Biochemist: The target is 50S ribosomal protein L9 from Pseudomonas, possibly just one domain: DSRAAQLAELEVTITATAGDEGKLFGSIGTHDIADALTASGVEVQKSEVRLPNGTIRNVGEFDVAVHLHAEVEATVRVVVVAA

The starting antibody Fv is: VH: QVQLVQSGAEVKKPGASVKVSCKASGYTSTSPTMNWVRQAPGQGLEWMGLIIINEGIANYAQKLQGRVTMTTDTSTSTAYMELRSLRSDDTAVYYCARPGKRPSVDYWGQGTLVTVSS VL: DIQMTQSPSSLSASVGDRVTITCKASQNIYKALGWYQQKPGKAPKRLIYSASYLSSGVPSRFSGSGSGTEFTLTISNLQPEDFATYYCQQRWDTNRTFGQGTKLEIK

Predicted complex (target, then binder):
């Protein structure tokens, strides 16, 4: 719940390998996002993370949902950039 | 504080192209993205797309796919939006907008009026 | 596309009033919603991000709530400078979309 406030003020950037048009060679999943958030100082488990389309397959800017508690949801800004 | 300063108003004929610039200045950390939003006279806001500034890779609104190109020149801290094959319903004020490093902060350019008339 | 529908399209209220503007999404967008204020001739200004958090410098008389498909912006103790058009925007889908706007007129 204090995590919700921390996440609201947070932007994480994830670097991934992408082609010329920004399509990732792989994908960014919930565990990658949970790891990035935990590394930034907010402990988040992959099971708490929700993604618009399951996984991220392009560079871009994404609002990602984090389900902290049955009645508490947060949104965190994730930016995926090319290596 | 970040300031976004856009190029001046333009008048175009149908079928032409327009390229609007947006120059960023100021001392602050910002998000790596730049968004473009337009607004036809008397109408609401329409998101056009975003560009990852350092990579020059853009995500375009589905409606505009194929007609819009977004680019950057990092040496001048300037983003560009080019809209091609202009139609009268492309008449609008075009805005650039850039999130701050913290999500609580948002920066907008002053807007650029593009008028498309025969 | 995720469609955002605002209601009402316009309303009139007096200084000091409490007003509520609603925004309905065509699908679950969790809390990926922002509220914007735009005055005539000016660029939009974001008031609320992530459904309920005030942007920097926004007076506390503004508040947002909601999750999923239904969201509200509430302005308490309405002031003359709050005359403006208000827009919601979803950011859940990469193809961002705005609501059609709500014009607030002060009587």
């Amino acid at each position: 719940d204090s995590r919700a406030a921390q996440l609201a003020e947070l932007e994480v950037t994830i670097t991934a390998t992408a082609g010329d048009e920004g399509k990732l060679f792989g994908s960014i999943g919930t565990h990658d996002i949970a790891d990035a958030l935990t590394a930034s100082g907010v402990e988040v488990q992959k099971s708490e993370v929700r993604l618009p389309n399951g996984t991220i397959r392009n560079v871009g800017e994404f609002d990602v949902a984090v389900h902290l508690h049955a009645e508490v949801e947060a949104t965190v800004r994730v930016v995926v950039v090319a290596a | 504080q970040v300031q976004l300063v856009q190029s001046g108003a333009e008048v175009k004929k149908p079928g032409a192209s327009v390229k609007v610039s947006c120059k960023a200045s100021g001392y602050t950390s910002t998000s790596p993205t730049m968004n473009w939003v337009r607004q036809a006279p008397g109408q609401g806001l329409e998101w056009m797309g975003l560009i990852i500034i350092n990579e020059g890779i853009a995500n375009y609104a589905q409606k505009l796919q194929g007609r819009v190109t977004m680019t950057t020149d990092t040496s001048t801290s300037t983003a560009y939006m080019e809209l091609r094959s202009l139609r009268s319903d492309d008449t609008a004020v075009y805005y650039c907008a850039r999130p701050g490093k913290r999500p609580s902060v948002d920066y907008w350019g002053q807007g650029t009026l593009v008028t498309v008339s025969s | 596309d995720i469609q955002m529908t605002q209601s009402p399209s316009s309303l009139s209220a007096s200084v000091g009033d409490r007003v509520t503007i609603t925004c309905k999404a065509s699908q679950n967008i969790y809390k990926a919603l922002g509220w914007y204020q735009q005055k005539p001739g000016k660029a939009p200004k974001r008031l609320i991000y992530s459904a309920s958090y005030l942007s920097s410098g926004v007076p506390s008389r503004f508040s947002g709530s909601g999750s999923g498909t239904e969201f509200t912006l509430t302005i308490s103790n309405l002031q003359p400078e709050d005359f403006a058009t208000y827009y919601c925007q979803q950011r859940w889908d990469t193809n961002r979309t705005f609501g059609q706007g709500t014009k607030l007129e002060i009587k």

How does it sit?

Structural biologist: Numbering runs sequentially along each chain, and all structures and binding effects here are computed, not measured. The Fv covers target strands and a neighbouring helix. VH packs against target Val59, Val79 and Val81, while VL Arg91 and Arg96 pair with an acidic patch, target Glu61 and Asp63.

Biochemist: What about VH Leu50Lys/Arg102Tyr?

Structural biologist: Leu50 in CDR-H2 grazes target Glu61; Arg102 in CDR-H3 grazes target Glu9 and Arg77. The design ranks far worse, with no reliable pose. Burying lysine's charge may be costly, but either replacement could be responsible.

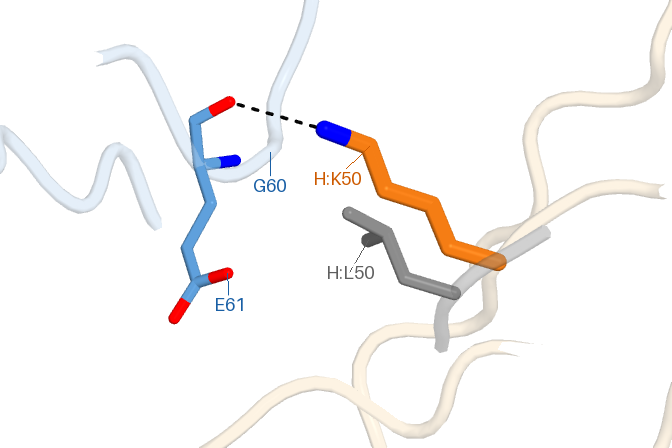
VH Leu50Lys near target Gly60 and Glu61, with the old side chain gray, the new orange and target residues blue. Each close-up shows one of several predicted models, with close polar atoms joined by dashes; the text goes by what most predictions agree on, which may be fewer bonds.

Biochemist: And VH Glu55Val/Lys101Gln?

Structural biologist: Glu55 in CDR-H2 packs on target Ala82, and Lys101 in CDR-H3 brushes target Glu11 and Arg77. This is a predicted loss. Valine still meets Ala82 and glutamine skims Glu11, so the contacts explain little.

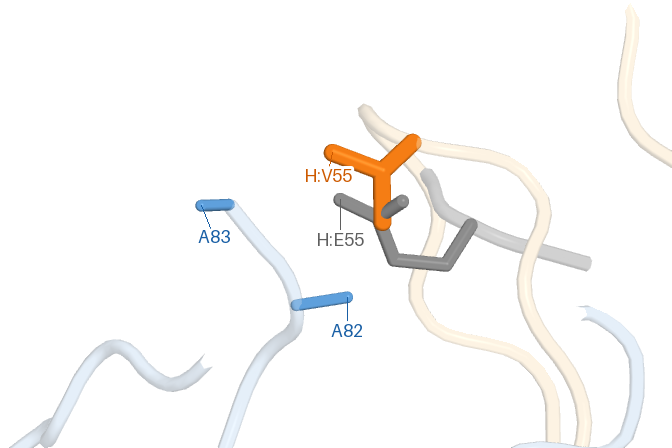
VH Glu55Val beside target Ala82 and Ala83.

Biochemist: How does VH Thr33Ser/VL Tyr49Glu fare?

Structural biologist: Thr33 in CDR-H1 packs on and hydrogen-bonds to target Glu61; framework Tyr49 hydrogen-bonds to target Glu9. Predicted affinity decreases. Serine keeps its bond but, lacking the methyl, loses the packing. Glu49 trades the Glu9 bond for a salt bridge to target Arg77, apparently insufficient compensation.

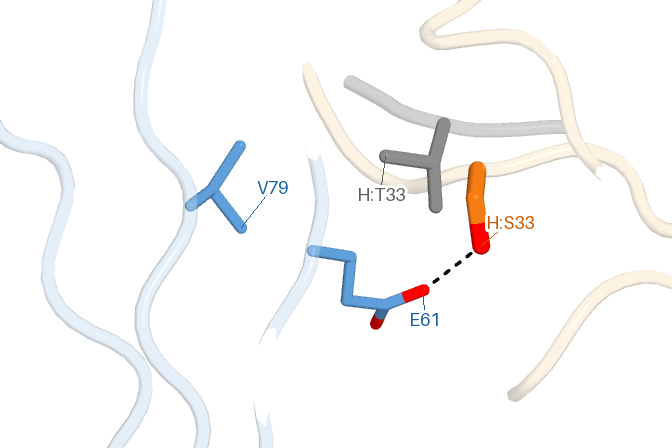
VH Thr33Ser with target Glu61 and Val79.

Biochemist: What about VH Pro32Trp/Glu55Trp?

Structural biologist: Pro32 in CDR-H1 rests on target Val79, and Glu55 on target Ala82. The predicted loss is large, and no dependable pose emerges. The bulky rings may simply not fit.

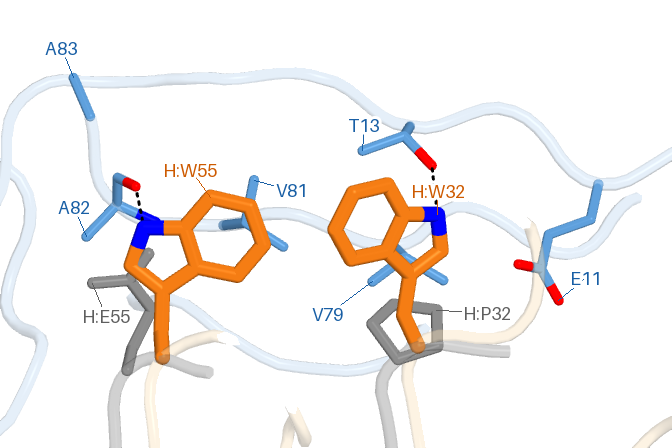
VH Pro32Trp/Glu55Trp near target Val79, Val81 and Ala82.

Biochemist: And VH Pro99Gln/Lys101Tyr, in CDR-H3?

Structural biologist: Pro99 lightly touches target Glu61 and Arg77; Lys101 skims Glu11 and Arg77. The pair is expected to hurt. Gln99 packs on and hydrogen-bonds to Arg77, while Tyr101 only brushes Glu11. The contacts leave the loss unexplained.

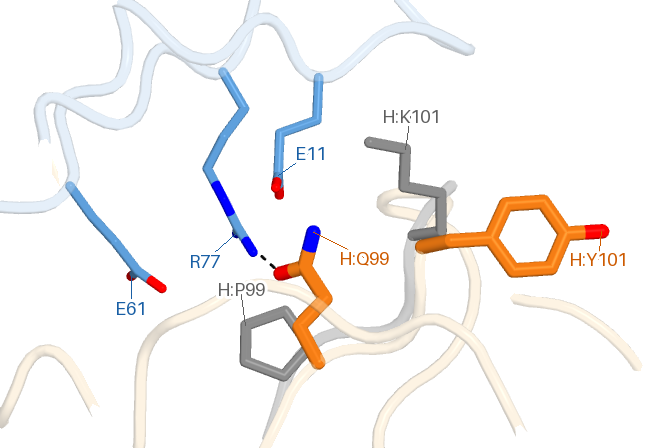
VH Pro99Gln/Lys101Tyr with target Glu11, Glu61 and Arg77.

Biochemist: What does VH Thr33Arg/VL Ser50Leu do?

Structural biologist: Thr33 holds target Glu61, and Ser50 in CDR-L2 grazes target Thr75. It ranks far worse and has no trustworthy pose. Arginine complements glutamate in charge, but either larger side chain might crowd the interface.

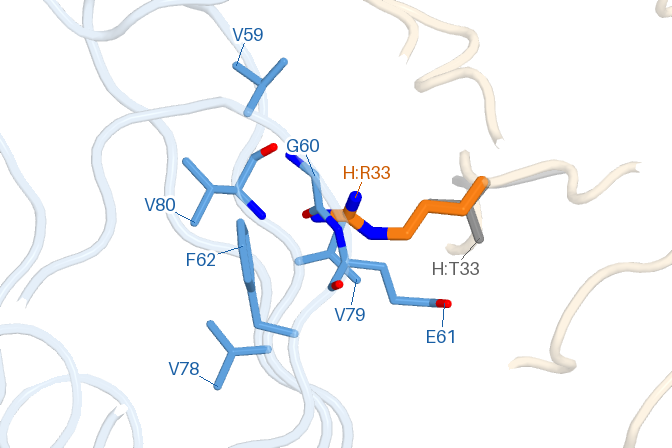
VH Thr33Arg overlaid on the earlier pose, near target Gly60, Glu61 and Val79.

Biochemist: How about VH Ile52Leu/Arg102Gly?

Structural biologist: Ile52 in CDR-H2 packs on target Gly60 and Val81; Arg102 barely reaches target Glu9 and Arg77. Predicted affinity increases, making this the incumbent. Leu52 spans target Val59, Val81 and Ala82, and Gly102 makes only light contact. Leucine's branching may suit that hydrophobic patch, or removing a positive charge near Arg77 may help.

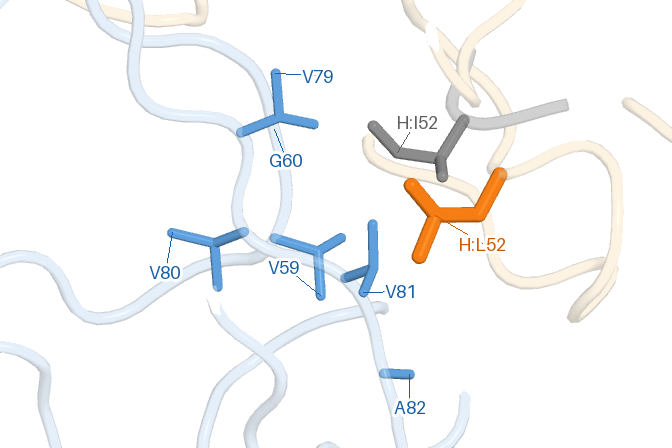
VH Ile52Leu among target Val59, Gly60, Val81 and Ala82.

Biochemist: From there, VH Glu55Val/Pro103Arg?

Structural biologist: Glu55 lies against target Ala82, and Pro103 in CDR-H3 against target Glu9. This brings a large predicted loss. Arg103 forms a salt bridge with target Asp63 and backbone hydrogen bonds, but approaches positively charged Arg77. Both Val55 and VH Leu52 lose their packing on Ala82, which may contribute.

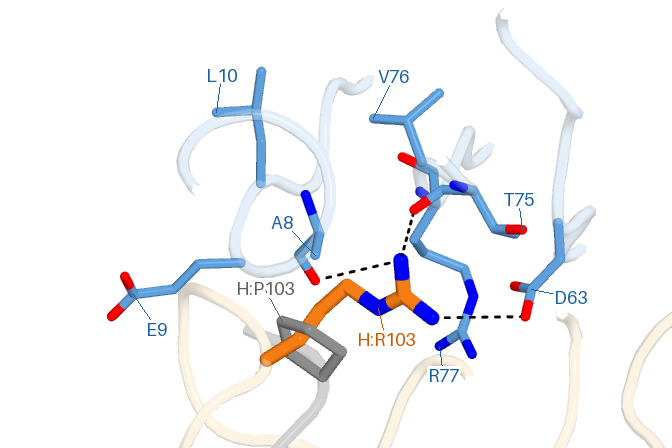
VH Pro103Arg with target Glu9, Asp63 and Arg77.

Biochemist: And VH Ala58Pro/Pro103Arg?

Structural biologist: Ala58 in CDR-H2 brushes target Glu21 and Gly22; Pro103 packs on Glu9. Predicted affinity is about unchanged, so the incumbent stays. Pro58 skims the same loop, and Arg103 again reaches target Asp63, its contacts perhaps offset by repulsion from Arg77. The comparison casts suspicion on Glu55Val.

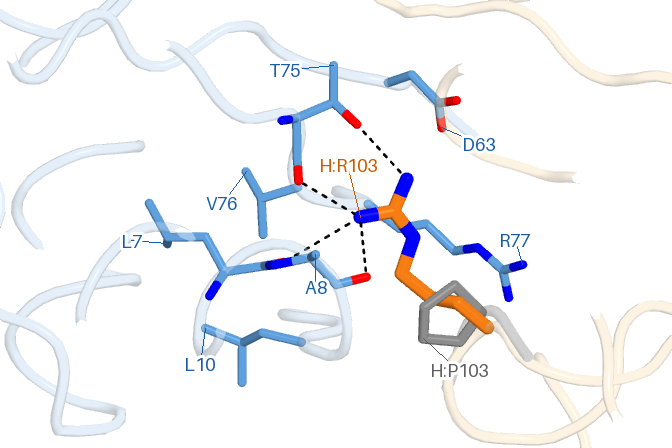
VH Pro103Arg near target Ala8, Asp63, Thr75 and Arg77.

Biochemist: What about VH Ile57Leu/VL Ala32Pro?

Structural biologist: Ile57 in CDR-H2 skims the target's Gly19–Gly22 loop, Val59 and Ala82; Ala32 in CDR-L1 packs on target Asp63. These are expected to hurt considerably. Leu57 now packs on Glu21, Gly22 and Val59, and Pro32 adds target Thr75. However, VH Pro32, Leu50 and Leu52 each lose packing, suggesting a poorer fit nearby.

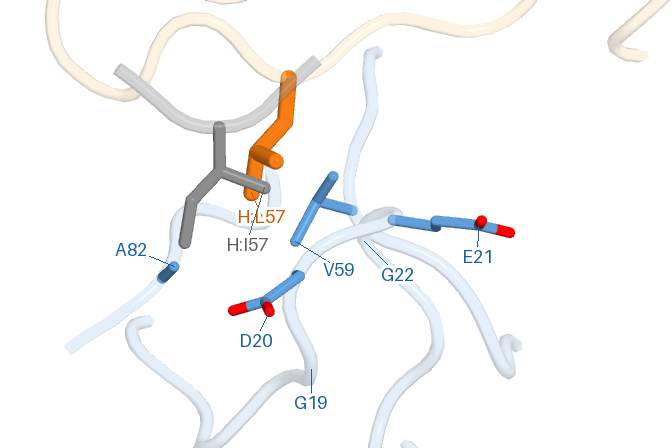
VH Ile57Leu with target Glu21, Gly22 and Val59.

Biochemist: And VH Leu52Asp/VL Tyr30Leu?

Structural biologist: Leu52 covers the target's hydrophobic patch, while Tyr30 in CDR-L1 packs on target Arg50, Ala65 and Glu73. Predicted affinity decreases sharply. Asp52 keeps Val81 and hydrogen-bonds to the Ala82 backbone but loses Val59. Leu30 meets target Pro52 and Ala65, giving up the rest. Both charge on a nonpolar surface and the missing ring could matter.

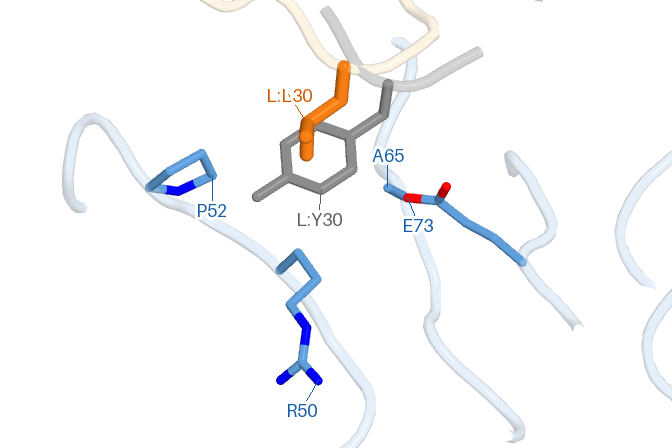
VL Tyr30Leu with target Arg50, Pro52, Ala65 and Glu73.

Biochemist: What does VH Pro103Arg/Val105Gly give?

Structural biologist: Pro103 rests on target Glu9; Val105, also in CDR-H3, has no steady target contact. A predicted gain makes this the incumbent. Arg103 now packs on Glu9 and hydrogen-bonds to it through its own backbone, without the close approach to Arg77. Gly105 makes no lasting contact, but its flexibility may let the loop settle differently.

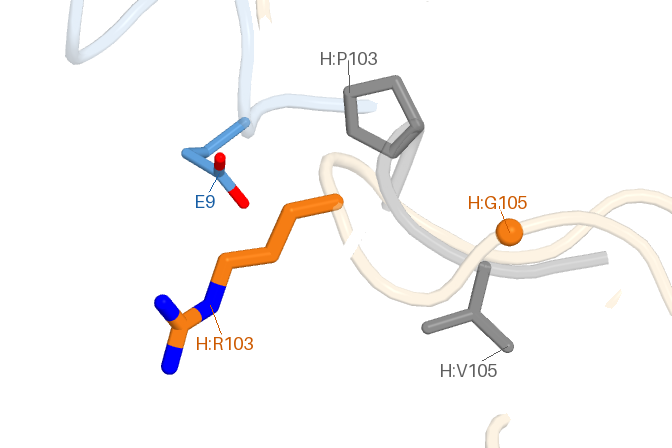
VH Pro103Arg/Val105Gly near target Glu9, with the old binder overlaid on the new pose.

Biochemist: How about VL Tyr30Ile/Arg96Tyr?

Structural biologist: Tyr30 packs on target Arg50, Ala65 and Glu73; Arg96 in CDR-L3 forms a salt bridge with target Glu61 and bonds to its backbone. The design ranks far worse. Ile30 retains only Ala65, and Tyr96 only the backbone bond. An aliphatic residue at 30 again covers less, though the ring at 96 may also fit poorly.

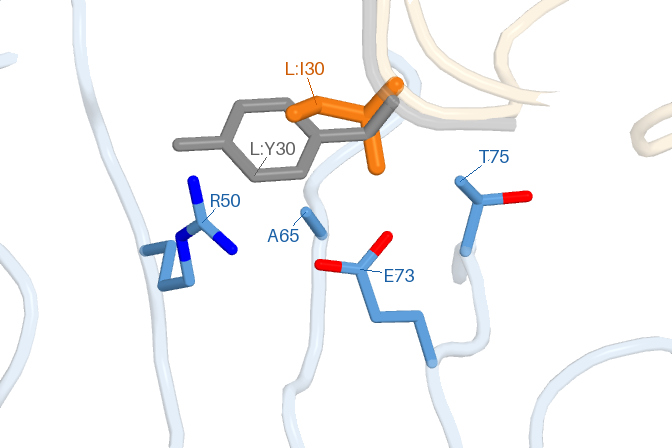
VL Tyr30Ile with target Arg50, Ala65 and Glu73.

Biochemist: And VH Ala58Leu/VL Asp93Ser?

Structural biologist: Ala58 grazes target Glu21 and Gly22; Asp93 in CDR-L3 grazes target Glu61 and Phe62. The result is a large predicted loss, without a credible pose. Such faint contacts offer no explanation.

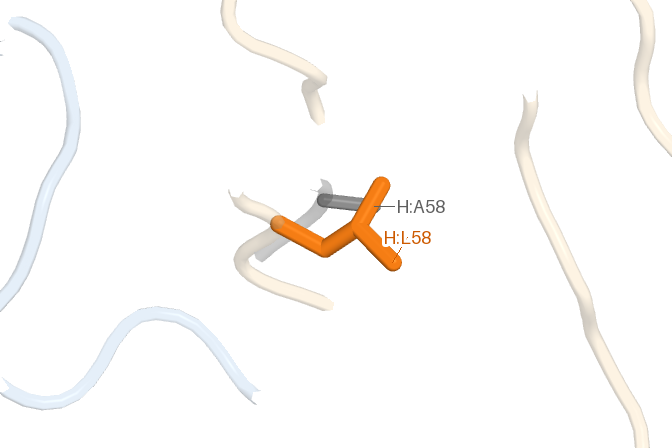
VH Ala58Leu overlaid on the earlier pose, with no target residue close enough to draw.

Biochemist: What about VH Ala58Pro/Pro99Leu?

Structural biologist: Ala58 brushes that same target loop, and Pro99 now packs on target Arg77. The pair is expected to help and becomes the incumbent. Pro58 stays peripheral, while Leu99 hydrogen-bonds to Arg77 through its backbone. VH Lys101 gains contacts too, so removing proline may let CDR-H3 rearrange, although Gln99 brought no predicted benefit in its earlier pairing.

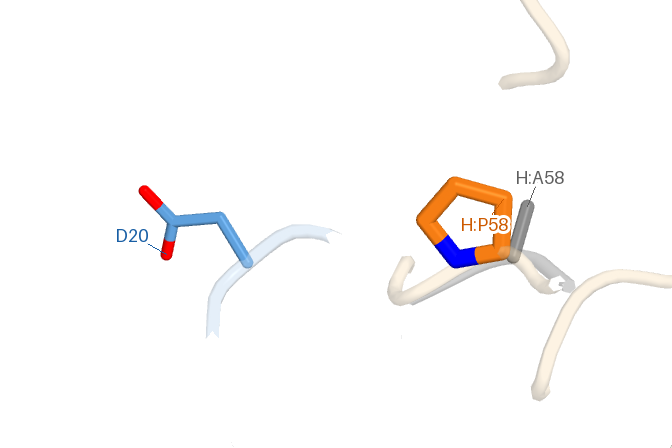
VH Ala58Pro near target Asp20.

Biochemist: And VH Lys101Gly/VL Arg96Thr?

Structural biologist: Lys101 packs on target Ala8, Val76 and Arg77 and hydrogen-bonds to Thr75. Arg96 pairs with target Glu61 but sits near Arg77. This ranks better and becomes the incumbent. Thr96 has no steady contact, while the backbones of VH Gly101, Gly102 and Arg103 bond to target Glu11, Ala8 and Glu9, respectively. A closer loop fit and less positive charge near Arg77 plausibly outweigh the lost salt bridge.

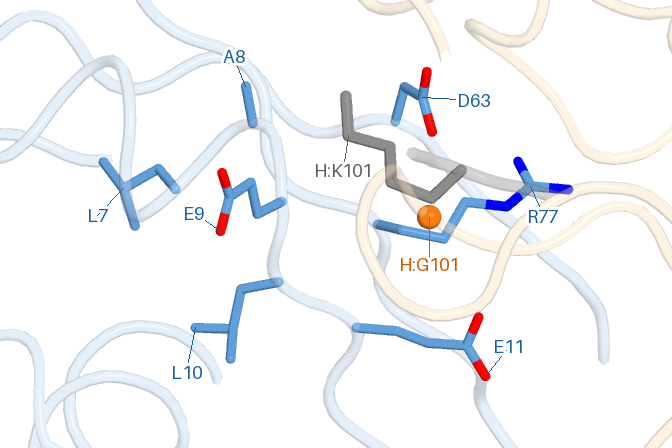
VH Lys101Gly with target Ala8, Glu9, Glu11 and Arg77.

Biochemist: Which design is best overall?

Structural biologist: That one, which ranks far better than the start and has a confidently predicted interface. It carries VH Ile52Leu/Ala58Pro/Pro99Leu/Lys101Gly/Arg102Gly/Pro103Arg/Val105Gly and VL Arg96Thr: VH: QVQLVQSGAEVKKPGASVKVSCKASGYTSTSPTMNWVRQAPGQGLEWMGLILINEGIPNYAQKLQGRVTMTTDTSTSTAYMELRSLRSDDTAVYYCARLGGGRSGDYWGQGTLVTVSS VL: DIQMTQSPSSLSASVGDRVTITCKASQNIYKALGWYQQKPGKAPKRLIYSASYLSSGVPSRFSGSGSGTEFTLTISNLQPEDFATYYCQQRWDTNTTFGQGTKLEIK

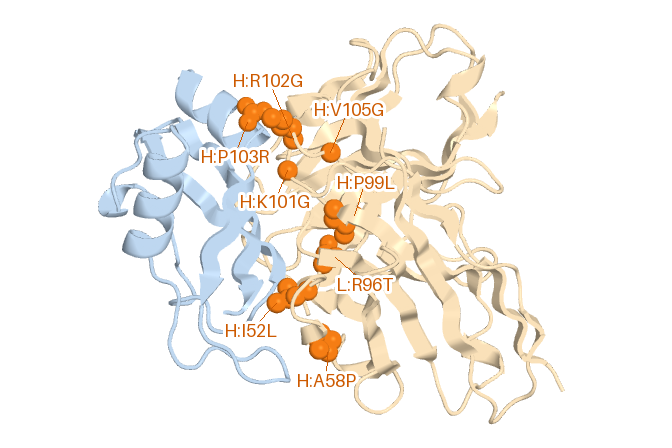
The final complex, with the target pale blue, the binder pale orange and changed side chains as orange spheres.

Biochemist: So what does this target want?

Structural biologist: The predictions favor compact hydrophobic side chains, VH Pro32 and Leu52, over target Val59, Val79, Val81 and Ala82. Target Glu61 suits small polar partners, VH Thr33 and Asn35. A glycine-rich CDR-H3 offers backbone hydrogen bonds to target Ala8, Glu9 and Glu11, with VH Arg103 forming a salt bridge to Glu9. Aromatics cover the flanks: VL Tyr30 and Trp92 on target Pro52 and Ala65, and VL Tyr49 and Tyr53 on the helix.

They disfavor bulk at VH 32 and 33, charge at VH 50 and 52, valine at VH 55, aliphatic residues at VL 30 and, probably, crowding positive charge around target Arg77. Because replacements come in pairs, each single-position preference remains an inference.